Mutating a nanobody against KhpA

The starting design is a nanobody whose three CDR loops sit across helices and a neighbouring strand of KhpA, an RNA-binding protein from Eubacteriales. Every structure and binding outcome here is computed, with nothing measured.

Target sequence: MEELLKTIVTDLVEDKTAVEVSVDEPNDEGVIVYHLHVAQDDMGRVIGKQGRIAKAIRVVMRAAASKLGQKIMVEID

Starting nanobody: QLQLVESGGGLVQAGGSMRLSCAASRNIIPLVMGWHRQAPGKQRELVAKIDYDGPEYADSVKGRFTISRDNTKNTVYLQMNSLKVEDTAVYYCAAQRYGEPEYYWGQGTQVTVSS

Structure prediction before any mutation:
């Protein structure tokens, strides 16, 4: 899961070395939060026009999490 | 957790101005930020929102209200000019992640416009 998110985002950004992904322990509701950090200049590439890229990232991550029986959330920093 | 704290509400005469503030507990750049309002006995309605592509307004407030943000302070503002009695409501700061249906809400701030 963590590597999937990192792989996707690394292909979207110019500064690949600034991409950081961290994972929290499941919260009180059993949701696993993935924290994504990118360089400021890359934030627009990750969000996309009308938020379409960020939405697509979340769809893919939820689909992968569903196969594992997990509830997840992606936080973009 | 995302926490939103509104401030700046109160009593104002019709034709007056007021500025609302909403401080977020985290980076607002990757969020859709907005203001909603709820008058007594009515449903909560969108007033204005601001995302990475810029602001959008409800027709009832266009030309009178301006939404803005200060990303360094994680704060969103609503400048309300030419206020009308019909603008009387509880105003809620709202946040939404791109591609997520869930809204995060502040506790609200009362705006009362007297004639």
């Amino acid at each position: 899961m963590e590597e999937l998110l990192k792989t996707i985002v690394t292909d979207l950004v110019e500064d690949k070395t600034a991409v950081e992904v961290s994972v929290d322990e499941p919260n009180d509701e059993g949701v696993i939060v993935y924290h994504l950090h990118v360089a400021q200049d890359d934030m627009g590439r990750v969000i996309g026009k009308q938020g379409r890229i960020a939405k697509a990232i979340r769809v893919v991550m939820r689909a992968a999490a569903s196969k594992l029986g997990q509830k997840i959330m992606v936080e973009i920093d | 957790q995302l926490q939103l704290v509104e401030s700046g509400g109160g009593l104002v005469q019709a034709g007056g101005s007021m500025r609302l503030s909403c401080a977020a507990s985290r980076n607002i750049i990757p969020l859709v930020m907005g203001w909603h309002r709820q008058a007594p006995g009515k449903q909560r309605e969108l007033v204005a929102k601001i995302d990475y592509d810029g602001p959008e307004y409800a027709d009832s407030v266009k030309g009178r209200f301006t939404i803005s943000r200060d990303n360094t302070k994680n704060t969103v503002y609503l400048q309300m000019n030419s206020l009308k009695v019909e603008d009387t409501a509880v105003y809620y700061c709202a946040a939404q992640r791109y591609g997520e249906p869930e809204y995060y809400w502040g506790q609200g701030t009362q705006v009362t416009v007297s004639s």

Numbering is sequential along each chain, with no antibody scheme. In CDR1, R26 forms a salt bridge with target E75, and P30 rests on target I76. In CDR2, Y52 lies against target G44 and I47, while D53 hydrogen-bonds to the target's Q50 backbone. In CDR3, R97 pairs with target E75, Y98 covers target I47, G51 and A54, and E100 pairs with target R58 and R62. Each candidate mutates the reference, the best nanobody so far, and is compared with it.

The first candidate carries R97Y. The arginine lies against target E75, which attracts it, and target R58, which shares its charge. Predicted affinity falls. No reliable pose emerges, so the lost salt bridge is only a plausible cause.

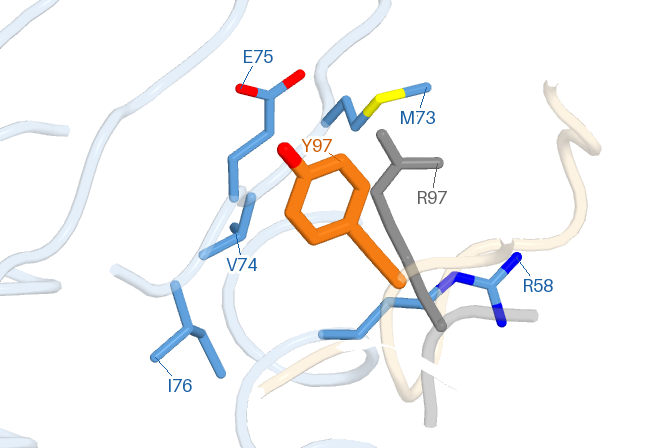
R97Y near target R58 and E75, with the old side chain gray, the new one orange and target residues blue. Dashes in these pictures mark polar contacts in a single prediction; only those that persist from model to model count as bonds in the text.

E100S replaces the glutamate that bridges to target R58 and R62. This candidate is predicted to bind much more weakly. Its placement is uncertain, but a short, neutral serine probably cannot hold these helical arginines.

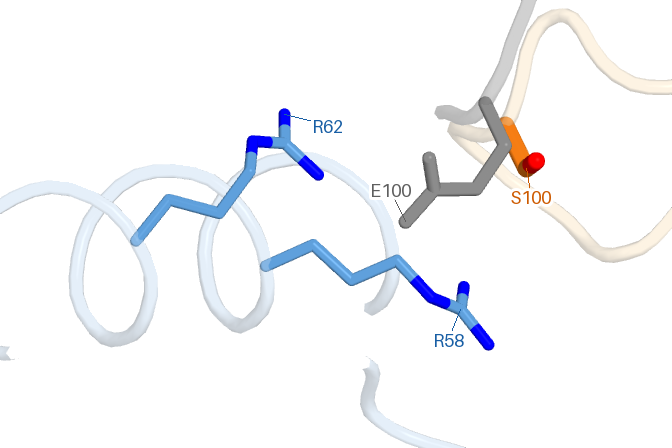
E100S beside target R58 and R62.

D53S changes the residue bonded to the target's Q50 backbone. The mutation is expected to hurt. Serine may be a poorer partner for that backbone, though there is no dependable pose to check.

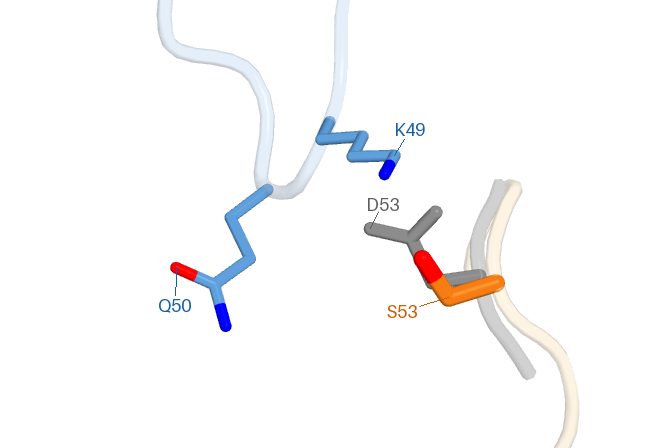
D53S beside target K49 and Q50.

The next candidate combines D53R, G54D and G99W. Binder D53 makes that backbone bond, G54 has no stable contact, and G99 grazes target K55 and R62. Predicted affinity falls sharply, and the pose is unresolved. Added positive charge near a basic surface, or lost glycine flexibility, could be responsible.

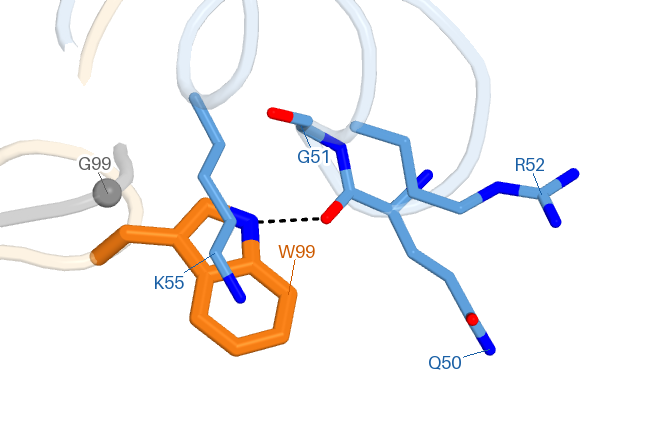
G99W near target Q50, G51, R52 and K55.

D51T alters a CDR2 residue with no lasting target contact. The candidate is predicted to bind more tightly and becomes the reference. Threonine makes no lasting contact either, so direct contacts do not explain the gain.

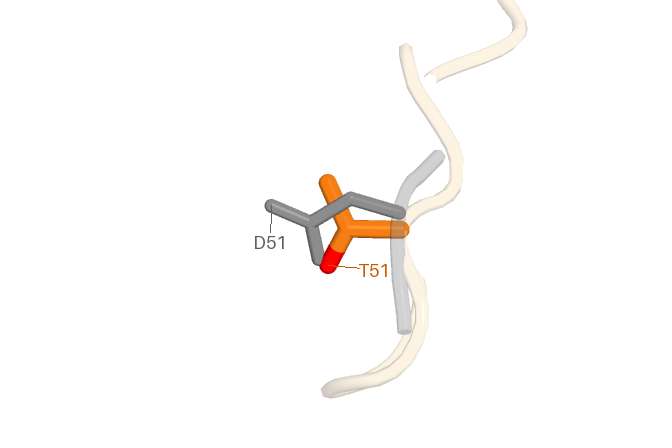
D51T, with no target residue close enough to draw.

Y98W enlarges a ring that now lies on target I47 and G51, at a position with a backbone hydrogen bond to target R58. The result is a much poorer predicted binder. Tryptophan keeps those contacts and adds target Q50, but binder Y52 loses a bond to the target's G44 backbone, and binder R97 shifts its packing from target R58 to E75. The larger ring may unsettle its neighbours.

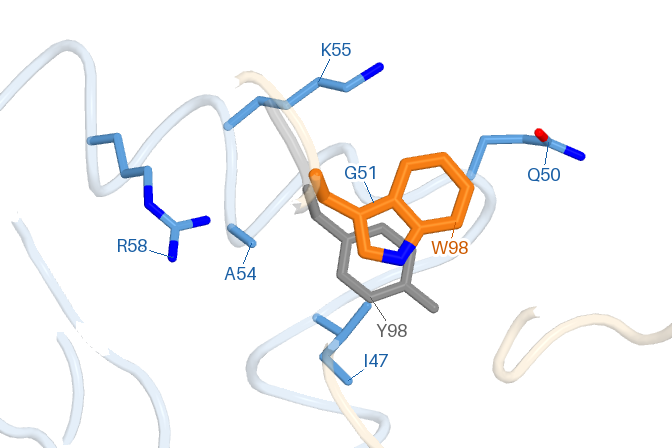
Y98W among target I47, Q50, G51 and R58.

R97Y, E100S and Y104N come together next. Binder R97 and E100 pair with target E75 and R58 respectively, while Y104 has no regular partner. Predicted affinity falls steeply. The complex cannot be placed reliably, perhaps because both salt bridges disappear.

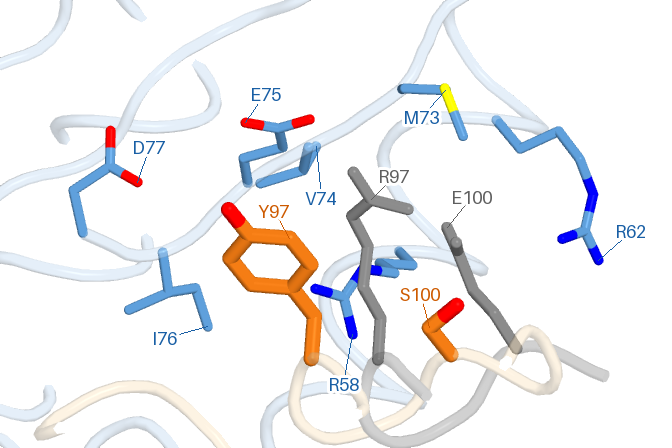
R97Y and E100S near target R58, R62 and E75.

Another candidate carries I29P, Y98F and E100D. Binder I29 touches target M43, Y98 covers target I47 and G51, and E100 pairs with target R58. It is predicted to bind far more weakly, with no settled pose. Proline may distort CDR1, or aspartate may fall short of its partner, but the effects cannot be separated.

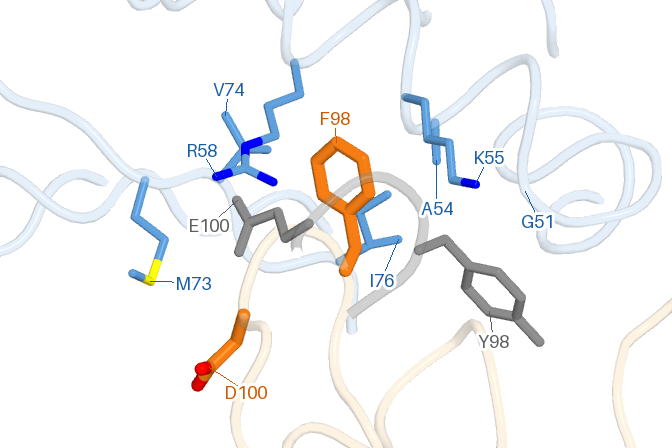
Y98F and E100D near target G51, A54 and R58.

R97Y returns alone, now on the T51 background, where arginine still sits between target R58 and E75. Predicted affinity falls a long way. The pose is again unclear, and tyrosine apparently cannot repay the lost salt bridge in this setting.

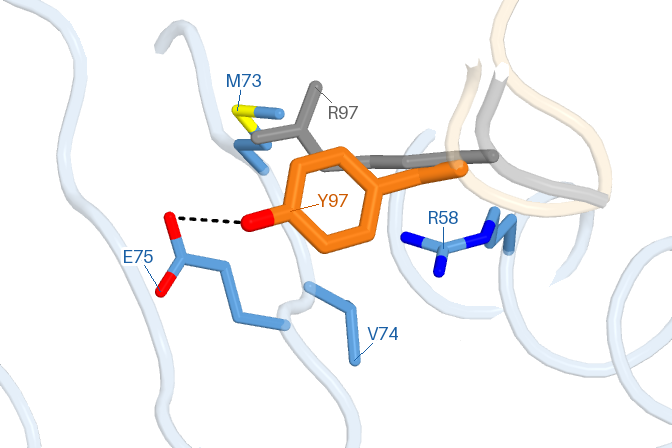
R97Y near target R58, M73 and E75.

The next candidate joins R97Y with L31F and E56D. Binder R97 pairs with target E75 beside target R58, while L31 and E56 have no consistent contacts. Predicted affinity rises greatly, and all three mutations join T51 in the reference.

The nanobody shifts. Its Y97 lies against target M73 and E75 and hydrogen-bonds to the latter. Binder I29, P30 and E100 gain contacts with target D77, E75 and M73 respectively, while binder R26, Y52 and D53 lose hydrogen bonds to the target backbone. Tyrosine plausibly suits this strand by offering a ring to methionine and a hydroxyl to glutamate, without repelling target R58. Yet R97Y alone is expected to hurt, so F31, D56 or both seem to enable the gain, although neither steadily touches the target.

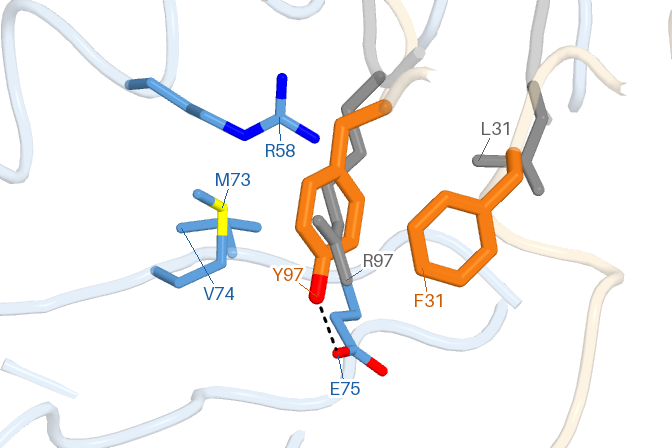
R97Y and L31F, with target R58, M73 and E75.

P30E replaces the proline now resting on target E75. This is expected to hurt badly. No trustworthy pose results, but glutamate would put like charges together and could loosen CDR1.

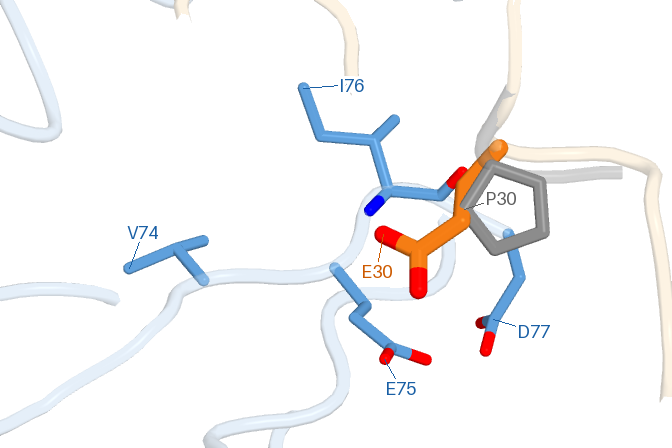
P30E laid onto the reference pose, near target E75 and D77.

Y52H, Y97R and Y98W change three tyrosines. Binder Y52 covers target M43, G44 and I47, Y97 meets target M73 and E75, and Y98 touches target I47. The candidate is a far poorer predicted binder. In a shifted pose, H52 keeps target I47 and bonds to the target's G48 backbone, R97 pairs with target E75 beside R58, and W98 moves onto target Q50, G51 and K55. The recently gained contacts of binder I29, P30 and E100 vanish, which may account for part of the loss.

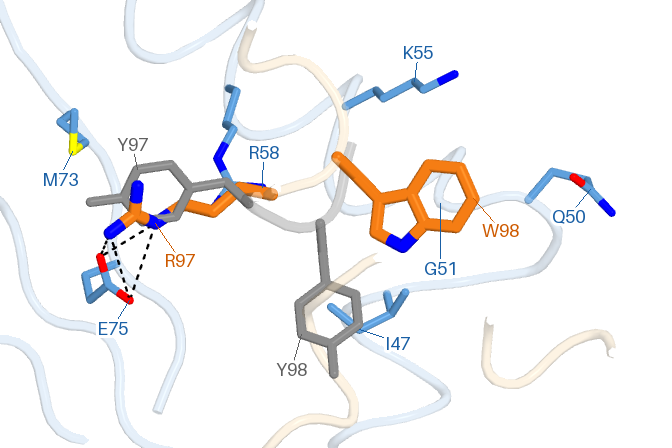
Y98W and Y97R near target Q50, K55, R58 and E75.

R26H changes the CDR1 arginine paired with target E75. Predicted affinity falls heavily, leaving the placement in doubt. Histidine, shorter and mostly neutral, probably cannot sustain the salt bridge.

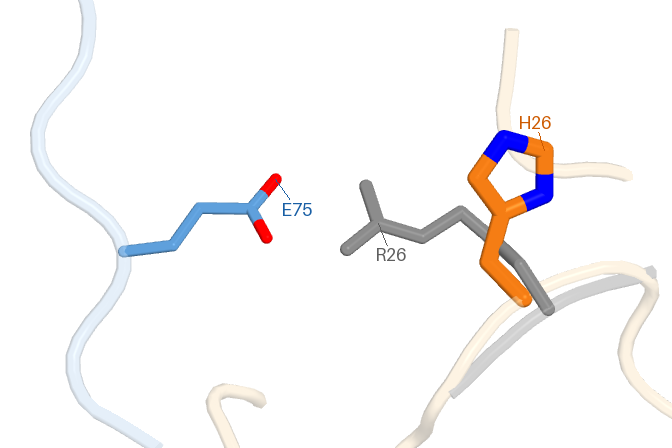
R26H laid onto the reference pose, beside target E75.

P30E, Y52W and G99W are tried together. Binder P30 rests on target E75, Y52 covers the target's M43 patch, and G99 brushes target G51, K55 and R58. This combination is predicted to bind much more weakly and has no clear pose. P30E is already very costly alone, so the tryptophans' share is unknown.

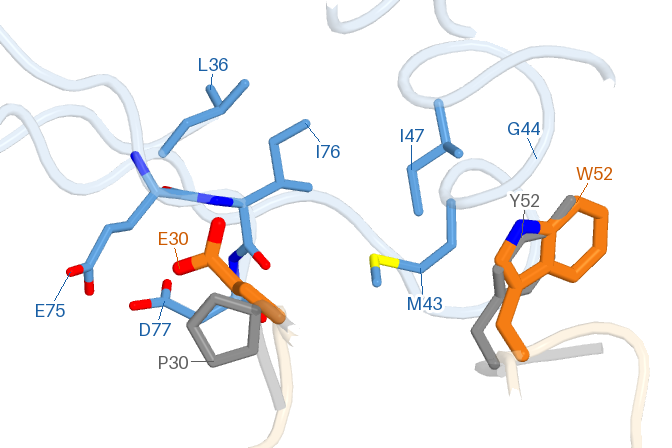
Y52W and P30E laid onto the reference pose, near target M43, I47 and E75.

R26Y, Y52W and E100W replace the residues that meet target E75, the target's M43 patch, and target R58, R62 and M73, respectively. Predicted affinity falls drastically. Without a credible pose, lost salt bridges and excess bulk both remain possible causes.

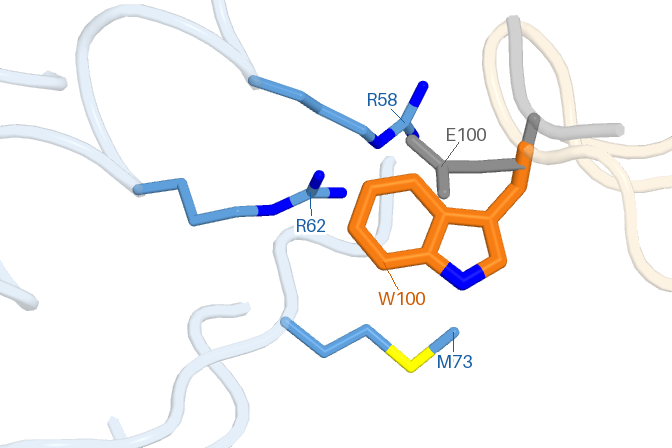
E100W near target R58, R62 and M73.

F31L, T51D and Y97R restore three starting residues, leaving only D56 changed. Of those replaced, only Y97 steadily touches the target, at M73 and E75. The candidate is a much poorer predicted binder. Its R97 pairs with target E75 and touches target M73, but again lies beside target R58. The pose shifts, restoring the bonds from binder Y52 and D53 to the target backbone, while binder I29, P30 and Y52 lose their packing against target D77, E75 and M43. D56 alone appears insufficient to hold the favored arrangement.

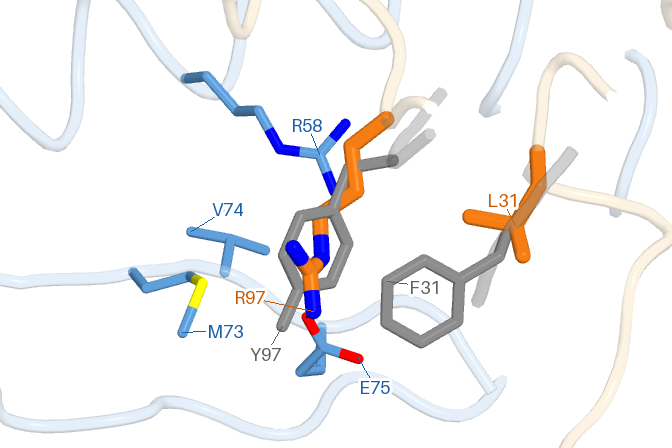
Y97R and F31L, with target R58, M73 and E75.

P30N, Y97R and Y103L form another candidate. Binder P30 and Y97 both lie on target E75, and Y103 has no persistent contact. The combination is expected to hurt severely, and its pose is undetermined. Weaker packing along the target strand is a reasonable guess, though no mutation is isolated.

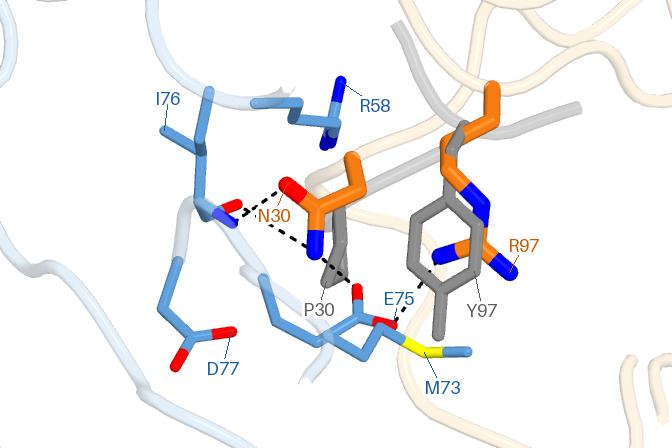
P30N and Y97R near target R58, M73, E75 and D77.

The best design overall carries L31F, D51T, E56D and R97Y. It is predicted to bind far more tightly than the start, with a confidently modelled interface.

Final nanobody: QLQLVESGGGLVQAGGSMRLSCAASRNIIPFVMGWHRQAPGKQRELVAKITYDGPDYADSVKGRFTISRDNTKNTVYLQMNSLKVEDTAVYYCAAQYYGEPEYYWGQGTQVTVSS

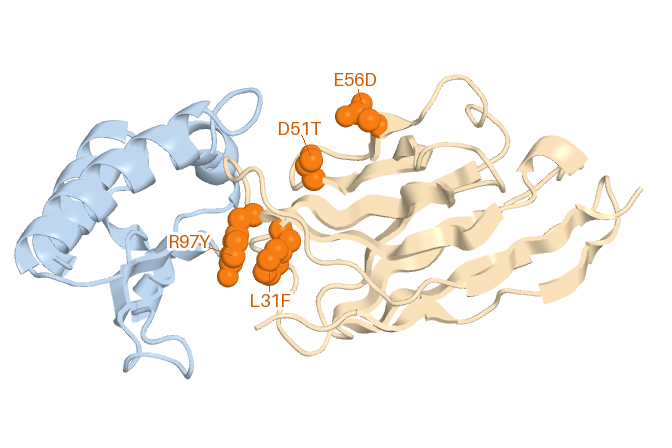
The final complex, with the target pale blue, the binder pale orange and side chains that differ from the start as orange spheres.

Against KhpA, the predictions favor long, complementary charges: arginine at binder position 26 for target E75, and glutamate at 100 for target R58 and R62. They favor tyrosines at binder 52 and 98 around target I47, and nonpolar I29 and P30 against target D77 and E75. Tyrosine at binder 97 suits target M73 and E75, but only in the background containing F31 and D56. Along with binder T51, that pair shows why positions without direct contacts deserve attention.

The predictions disfavor an acid at binder 30, tryptophan at 98, and loss of charge at 26 or 100. Tryptophan at binder 52 or 99 also looks unpromising, although that evidence comes only from combined mutations.